Designing a nanobody against a Micrococcales toxin

The target is a toxin from Micrococcales, or possibly one domain of it: MSITWSSAAGKHGIARDEVIFAMSRAHLVVDPFGPRRAGRLRPPALYIGPSRSGTLEILAMHEPPRHIFVFHVMRLRHSTAAAVGYEGEGT

The starting binder is a nanobody of 118 residues: QVQLQESGGGLVQAGGSLRLSCAASGYIPSINNMGWYRQAPGKEREFVAAINKGGLTGYADSVKGRFTISRDNAKNTVYLQMNSLKPEDTAVYYCAARLSAPSTAPYWGQGTQVTVSS

Co-folded model of the target and the binder:
């Protein structure tokens, strides 16, 4: 298993170890999440998970067989929670 | 490692109900997240509902209020109660299961057909 990160994944100051913890302990995983994005072979996955910085939303490309590309990380937004009917912590 | 078996699909009139089941077997202790997805002909597979090991749920906006996901952890089985069915709910419904660690692919069932006639 390898994980790579876009530069944008660091935009909100959330450490990579927090992101890995949040993905490993996710409250909810939605895959596929939404439509296929331009230039990509498949839709992204959404993880909603806990961290010391609060509940996170994480978008990643799952690239079989063993690669994950994380390209979006921030504290859970109301709009993201609503899009998947999530009513847990951080809403 | 994990095998998923869906059941409960069929033909139903609009406004009717169906209950789908998905039983997991094989290497079970690591399953954290289970869910339902659906795929209509000519469309991409889309999210329907998910439930984690602790019972927290999520739903696609198109099914909120009509569908209920539930889980029996002792049987490693997830259910989808589908009420007020509409023709646009017609699809193959797939069960998915994920281990607690991040992974590139869930385990998928083979799917069960749901057909809603007007």
């Amino acid at each position: 298993m390898s994980i790579t990160w876009s530069s944008a994944a660091g935009k909100h100051g959330i450490a990579r170890d927090e992101v890995i913890f949040a993905m490993s302990r996710a409250h909810l995983v939605v895959d596929p999440f939404g439509p296929r994005r331009a230039g990509r072979l498949r839709p992204p996955a959404l993880y909603i998970g806990p961290s010391r910085s609060g509940t996170l939303e994480i978008l990643a490309m799952h690239e079989p067989p063993r690669h994950i590309f994380v390209f979006h990380v921030m504290r859970l937004r109301h709009s993201t929670a609503a899009a998947v009917g999530y009513e847990g912590e951080g809403t | 490692q994990v095998q998923l078996q869906e059941s409960g699909g069929g033909l139903v009139q609009a406004g009717g109900s169906l209950r789908l089941s998905c039983a997991a077997s094989g290497y079970i202790p690591s399953i954290n997240n289970m869910g339902w997805y659906r795929q209509a002909p000519g469309k991409e597979r889309e999210f329907v509902a998910a439930i984690n090991k602790g019972g927290l749920t999520g739903y696609a906006d198109s099914v909120k209020g009509r569908f209920t996901i539930s889980r029996d952890n002792a049987k490693n089985t997830v259910y989808l109660q589908m009420n007020s069915l509409k023709p646009e709910d017609t699809a193959v419904y797939y069960c998915a299961a994920r281990l607690s660690a991040p992974s590139t692919a869930p385990y998928w069932g083979q799917g069960t057909q749901v057909t809603v006639s007007s």

Residues are numbered sequentially along each chain, without an antibody numbering scheme. All structures here are modelled, and every verdict on binding is a prediction drawn from them rather than a measurement.

The site centres on a target strand running from His27 to Val30. A helix bearing Met23, Ser24 and Arg25 precedes it, and Val84 and the following loop lie alongside. The starting binder covers the strand with framework residue Phe47, Ala50 and Asn52 of CDR2, and Arg98 of CDR3. Its Tyr37 and Arg98 engage target Asp31, while its Tyr59 pairs backbones with target Val84 and Gly85. Farther along CDR3, Pro102 rests on the helix and Thr104 meets target Met1 and residues 63 to 67. This design serves as the current lead until a candidate surpasses it.

1. As a variant of the current lead, the candidate with proline in place of Ser100 and threonine in place of Ser103 is predicted to bind about equally well. In CDR3, position 100 still only grazes the target helix. Binder Thr103 and Thr104 gain backbone hydrogen bonds to target His62, without evident benefit. Neither mutation is kept.

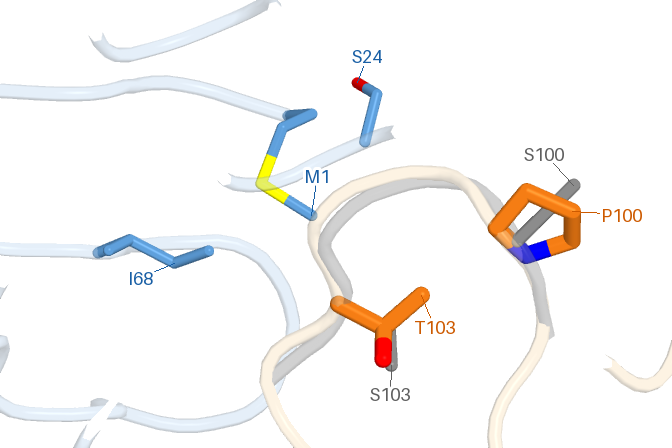
Proline in place of Ser100 and threonine in place of Ser103, with old side chains gray, new ones orange, and target Met1, Ser24 and Ile68 blue. The close-ups each come from a single predicted structure, whose polar contacts are dashed; the text counts only contacts that most of the models share.

2. If threonine in place of Asn33 and methionine in place of Gly58 are tested together, they are expected to come out far behind the current lead. Asn33, in CDR1, skims the target strand, and Gly58, in CDR2, lies close to target Leu28, Val84 and Gly85. The candidate cannot be placed reliably on the target, so its contacts are unknown.

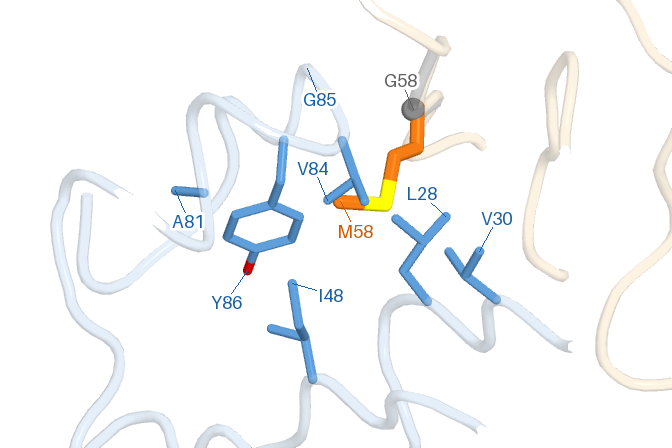
Methionine in place of Gly58, overlaid on the earlier pose near target Leu28, Val30 and Val84.

3. The model says that isoleucine in place of Thr57, with glutamate in place of Gly58, weakens the interface. Both original residues lightly touch target Leu28 and Gly85, and no dependable arrangement emerges for their replacements. Crowding at position 58 could link this result to the previous one, although neither candidate isolates it.

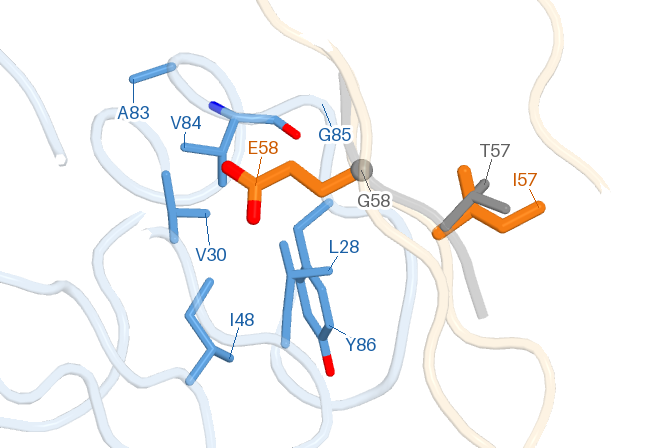
Isoleucine in place of Thr57 and glutamate in place of Gly58, overlaid on the earlier pose near target Leu28, Val84 and Tyr86.

4. The predicted effect of serine in place of Pro102 on binding is negative. Serine keeps proline's contacts with target Met23 and Ser24, but binder Thr104 loses its hold on target Met1 and Pro65. The cost may therefore be indirect, arising from a shift in this version of CDR3.

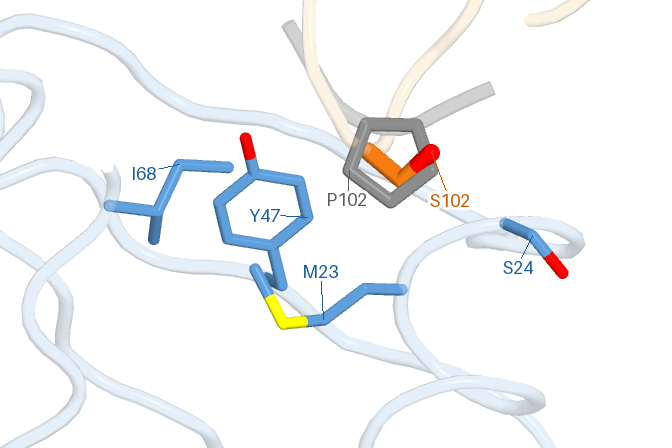
Serine in place of Pro102, beside target Met23, Ser24, Tyr47 and Ile68.

5. Carrying tryptophan in place of Asn33 and phenylalanine in place of Thr57, the binder is predicted to attach far less firmly. The original residues brush the target strand and the loop around target Tyr86. Large aromatic rings may not fit there, but the modelled complex is too uncertain to show which mutation matters.

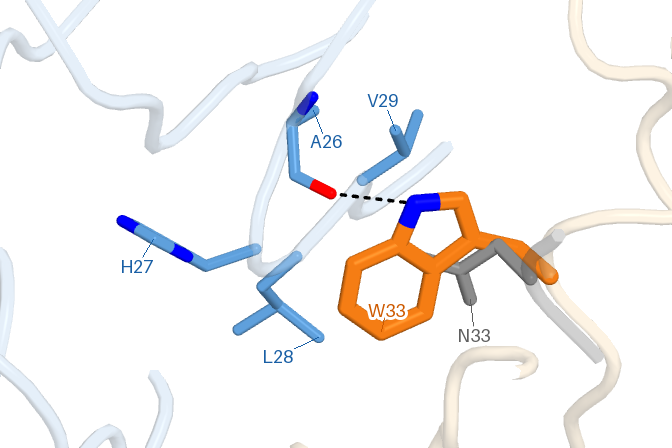
Tryptophan in place of Asn33, beside target Ala26 through Val29.

6. As a variant of the current lead, the candidate with leucine in place of Thr104 is computed to be about as effective a binder. Threonine's hydrogen bond to the backbone of target Pro65 disappears, and leucine lies against target Arg66, His67 and Ile68. That bond seems dispensable, or else nonpolar contact compensates. Threonine stays.

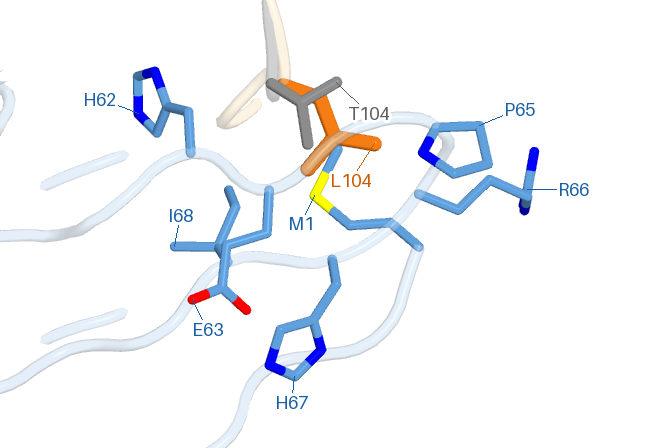
Leucine in place of Thr104, near target Pro65, Arg66, His67 and Ile68.

7. If arginine in place of Ala50 and valine in place of Ser100 are tested, the prediction puts them far behind the current lead. Ala50 sits against target Leu28, whereas Ser100 hardly reaches the helix. No trustworthy complex results. A long, charged side chain in alanine's small space is a plausible cause, though valine may contribute.

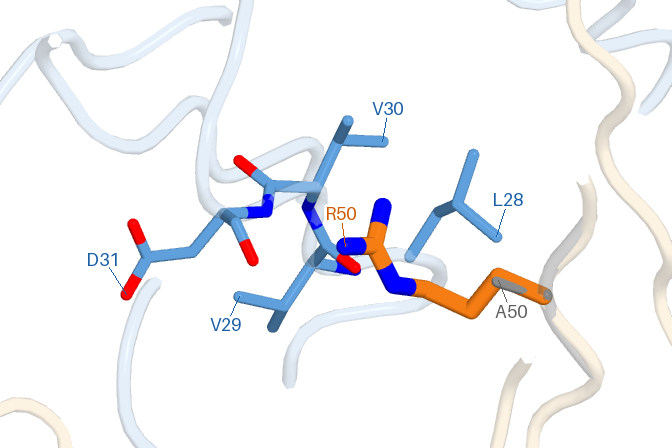
Arginine in place of Ala50, overlaid on the earlier pose near target Leu28 through Asp31.

8. The model says that proline in place of Thr57 leaves the interface about as strong as before. Both residues make only glancing contact with target Gly85 and Tyr86, which suggests that threonine's side chain contributes little. The current lead stands.

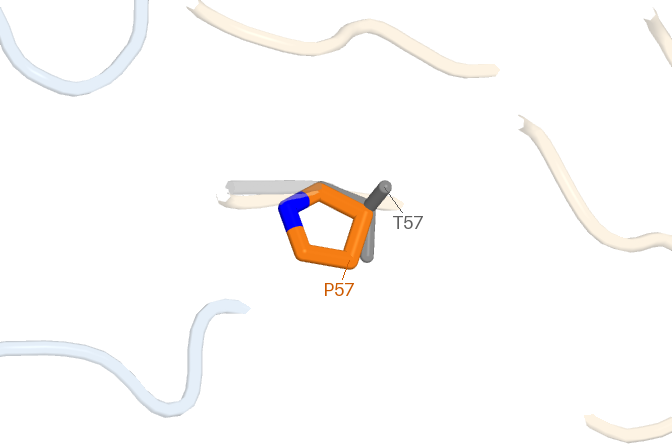
Proline in place of Thr57, with no target residue near enough to draw.

9. The computed effect of alanine in place of Pro102 on binding is neutral. Contact with target Met23 and Ser24 loosens, while binder Thr104 trades packing against target Pro65 for contact with Ile68 and a backbone hydrogen bond to His62. Proline stays, but its ring appears inessential, so lost rigidity alone cannot explain the earlier serine result.

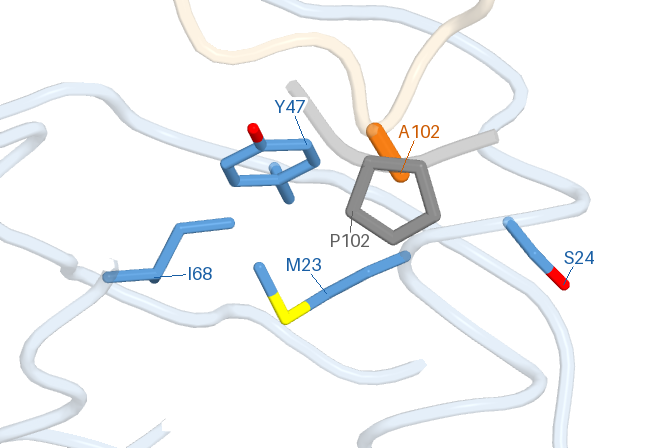
Alanine in place of Pro102, beside target Met23, Ser24, Tyr47 and Ile68.

10. Carrying tyrosine in place of Gly58, the binder is expected to attach much less firmly. Glycine's close approach to target Leu28, Val84 and Gly85 gives way to a complex with no reliable placement. This mutation stands alone, supporting the inference that position 58 has little room for a large side chain.

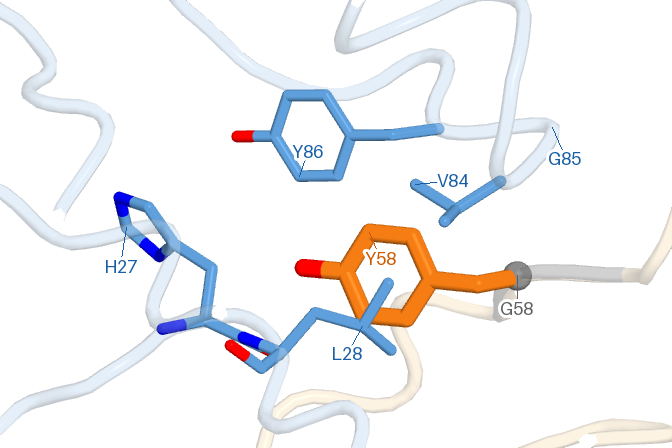
Tyrosine in place of Gly58, overlaid on the earlier pose near target Leu28, Val84 and Gly85.

11. As a variant of the current lead, the candidate with isoleucine in place of Ser103 is predicted to be a stronger binder. Serine only skirts target Tyr47 and Ile68, whereas isoleucine settles against both and against Met23. Its branched hydrocarbon probably covers this nonpolar patch as a small hydroxyl cannot. Binder Asn33 also gains contact with target Val29, although Pro102 leaves the helix and Thr104 loosens from target Met1. This candidate becomes the current lead.

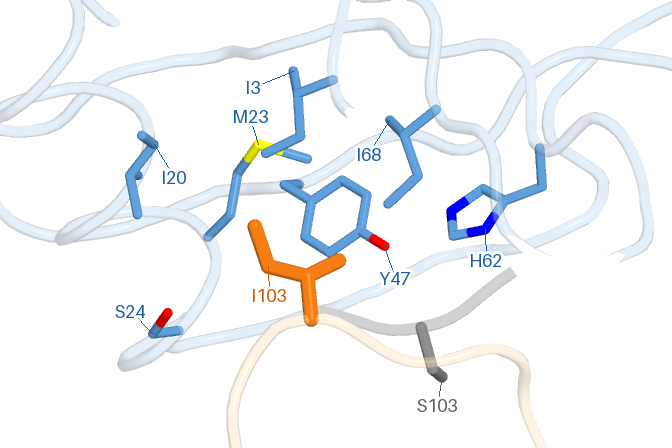
Isoleucine in place of Ser103, among target Ile20, Met23, Tyr47 and Ile68.

12. If tyrosine in place of Gly58 is tested with valine in place of Pro102, the pair is expected to fall far behind the current lead. Pro102 now has no lasting target contact, and the candidate finds no convincing position. Tyrosine's earlier result points to crowding near target Leu28 and Val84 as the likelier cause.

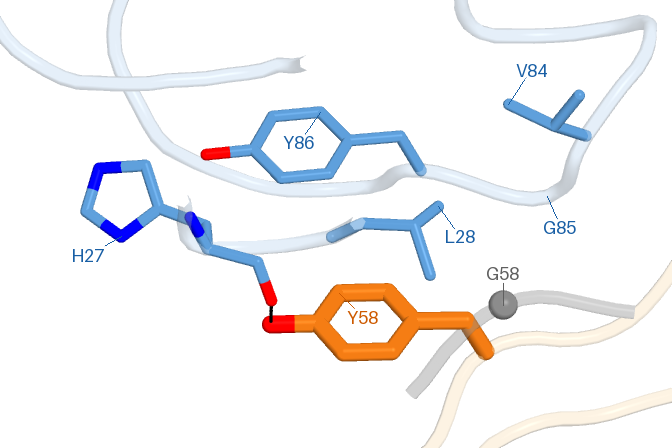
Tyrosine in place of Gly58, near target Leu28, Val84 and Tyr86.

13. The model says that phenylalanine in place of Ser100 greatly weakens the interface. Serine grazes target Ser24, and the ring merely brushes Ser24 and Arg25. Elsewhere, binder Asn33 and Phe47 lose contact with target Val29 and Val84 respectively, although binder Tyr37 gains a hydrogen bond to the Val29 backbone. In this setting, the ring may disturb the fit without finding a seat itself.

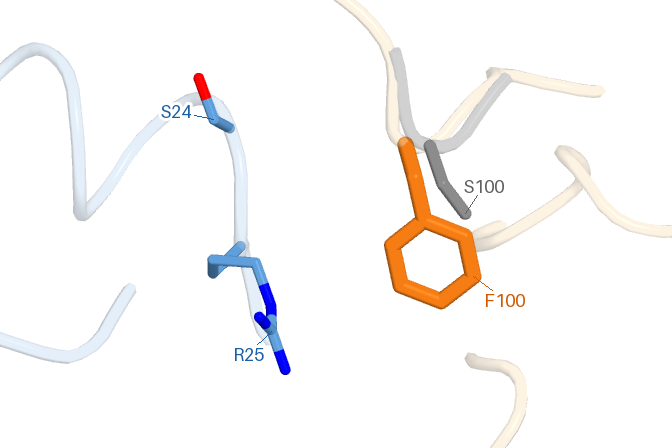
Phenylalanine in place of Ser100, beside target Ser24 and Arg25.

14. The predicted effect of tyrosine in place of Ala50 on binding is strongly negative. Tyrosine still meets target Leu28, but binder Asn33 parts from target Val29, and a salt bridge between binder Glu44 and target Arg36 breaks. The extra bulk may prop the surfaces apart, consistent with the arginine candidate.

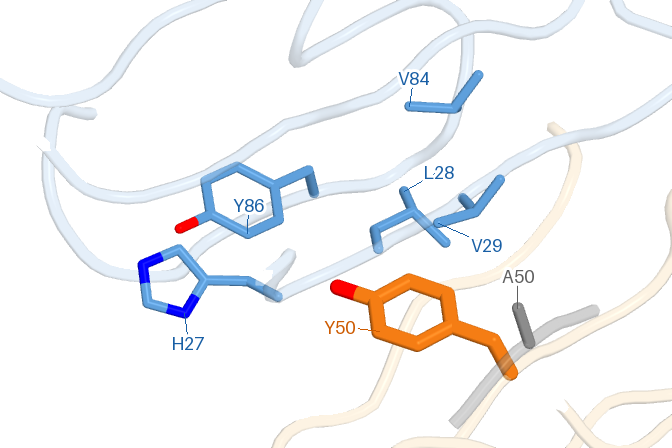
Tyrosine in place of Ala50, near target Leu28, Val29 and Val84.

15. Carrying leucine in place of Ala101 and serine in place of Pro102, the binder is predicted to attach more firmly. Neither original residue holds the target steadily. Leu101 now lies against target Arg25, whose long side chain offers nonpolar surface, and forms a backbone hydrogen bond with Ser24. Ser102 touches the helix only lightly. The contacts point to leucine, but the mutations are not separated, and both enter the current lead.

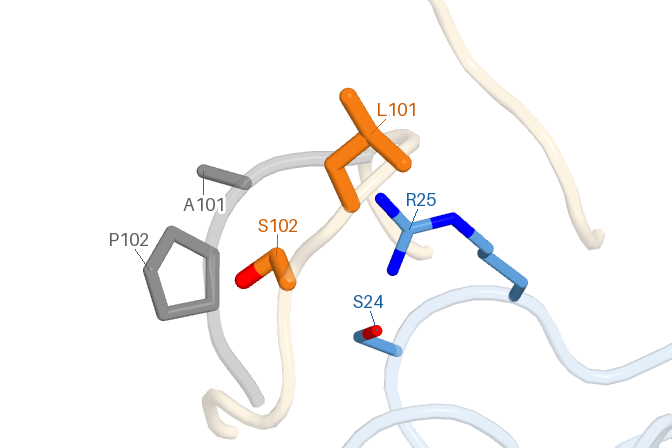
Leucine in place of Ala101 and serine in place of Pro102, beside target Ser24 and Arg25.

16. As a variant of the current lead, the candidate with methionine in place of Gly58 and histidine in place of Thr104 is modelled as a far weaker binder. Light contacts become substantial: methionine presses against target Leu28, Val30, Val84 and Tyr86, and histidine meets target Met1 and hydrogen-bonds to Arg66. Despite further gains elsewhere, binder Asn33 loses target Ala26 and Val29, and binder Ala50 loses target Leu28. The added contacts apparently come at the expense of the fit along the strand.

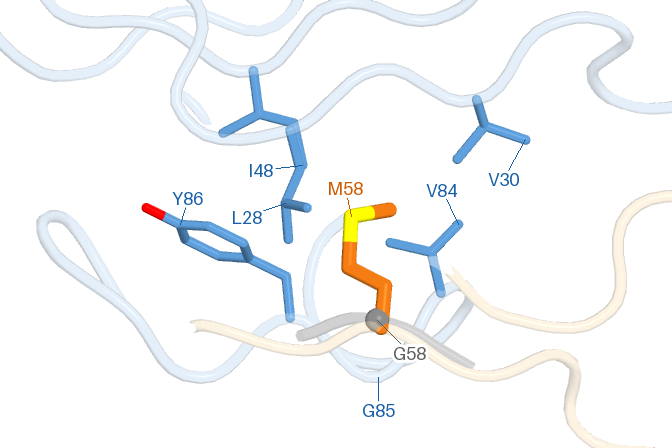
Methionine in place of Gly58, among target Leu28, Val30, Val84 and Tyr86.

17. If proline in place of Leu56 is tested, it is expected to come out ahead of the current lead. Leucine contacts target Tyr86 and Gly88, whereas proline contacts His27 and Gly88. Binder Thr57 gains a backbone pairing with target Glu87, and binder Asn52 moves its hydrogen bond from target His27 to Ala26. Proline's constrained backbone may shape CDR2 favorably, outweighing the strand packing lost by Asn33 and Ala50. The mutation is carried forward.

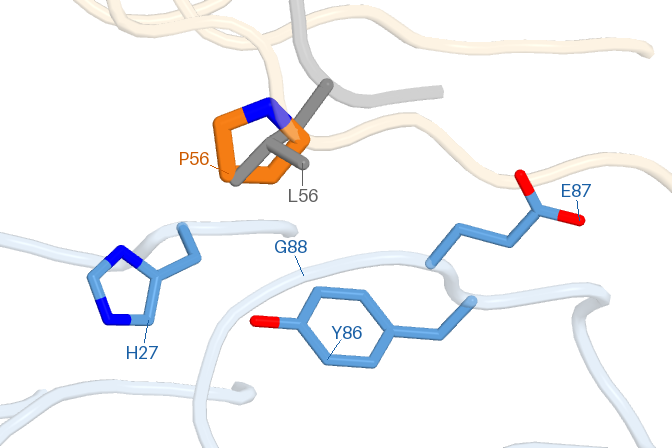
Proline in place of Leu56, near target His27, Tyr86, Glu87 and Gly88.

18. The model says that glycine in place of Ser102, with serine in place of Ala105, sharply weakens the interface. Position 102 loses the backbone hydrogen bond it now makes with target Ser24, while position 105, previously free, just reaches target Pro64. Binder Asn32 and Asn33 lose their bonds to target Ala26, though Phe47 and Arg98 gain some packing. Glycine may loosen CDR3, but its effect is not isolated.

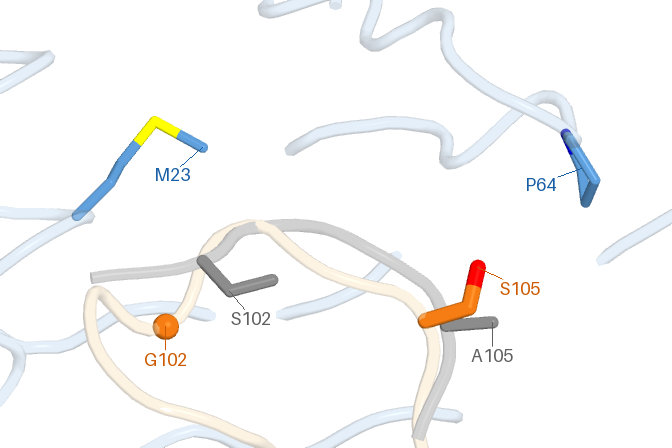
Glycine in place of Ser102 and serine in place of Ala105, with the old binder overlaid on the new pose near target Met23 and Pro64.

19. The predicted effect of phenylalanine in place of Ser100, together with glycine in place of Ala105, is positive. Where serine grazes target Ser24, the ring rests against Arg25, and position 105 remains out of steady contact. Binder Ile103 adds contact with target Met1 and a backbone hydrogen bond to Tyr47, and binder Phe47 reaches target Leu28, although binder Arg98 loses its salt bridge with target Asp31. Phenylalanine fares badly in candidate 13, so Gly105 or the mutations adopted since may let the loop accommodate it. Both mutations are kept.

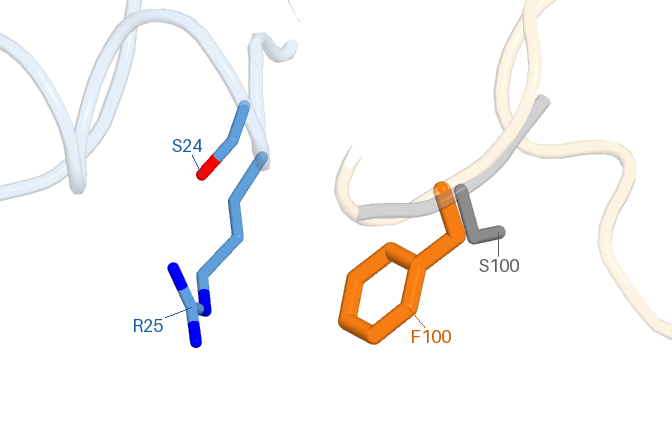
Phenylalanine in place of Ser100, shown with target Ser24 and Arg25.

The best design overall is candidate 19, which carries Pro56, Phe100, Leu101, Ser102, Ile103 and Gly105. It is predicted to bind far better than the starting nanobody, and its interface is modelled with confidence.

Its sequence is: QVQLQESGGGLVQAGGSLRLSCAASGYIPSINNMGWYRQAPGKEREFVAAINKGGPTGYADSVKGRFTISRDNAKNTVYLQMNSLKPEDTAVYYCAARLFLSITGPYWGQGTQVTVSS

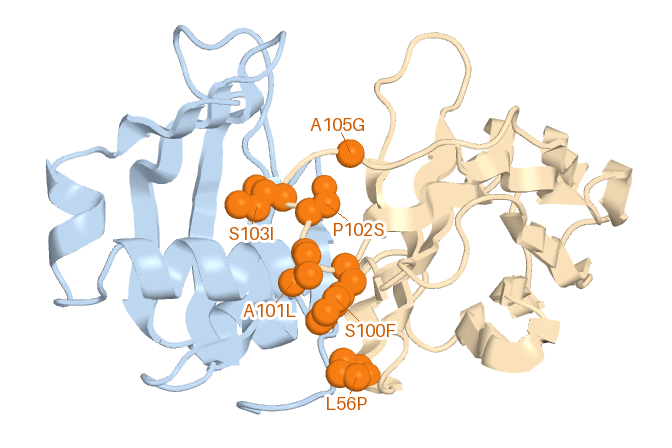
The whole final complex, with the target pale blue, the binder pale orange and side chains that differ from the start as orange spheres.

The predictions favor a binder whose CDR3 brings nonpolar side chains to the target helix and its neighbours. The clearest case is isoleucine at position 103, which fits among target Met1, Ile20, Met23, Tyr47 and Ile68. Leucine at 101 and phenylalanine at 100 cover target Arg25, but each is favored only in company: leucine with Ser102, and phenylalanine in the remodelled loop with Gly105. Position 104 is less demanding, accepting threonine or leucine in the starting design.

Elsewhere, the favored interface relies heavily on hydrogen bonds to the target's backbone. Binder Asn32, Asn33 and Asn52 offer small polar side chains to target Ala26, binder Tyr37 bonds to target Val29 and Asp31, and binder Thr57 and Tyr59 pair with the target stretch from Val84 to Glu87, apparently helped by proline at 56. In the framework, aromatic Phe47 covers target Leu28 and Val30, and acidic Glu44 meets target Arg36.

The predictions argue against bulk at binder positions 50 and 58, where every candidate that enlarges the alanine or glycine falls behind. They also counsel caution in replacing Asn33 or putting glycine at 102, although that evidence comes only from paired mutations. Small residues should face target Leu28 at positions 50 and 58, and added nonpolar surface is best placed beside the helix.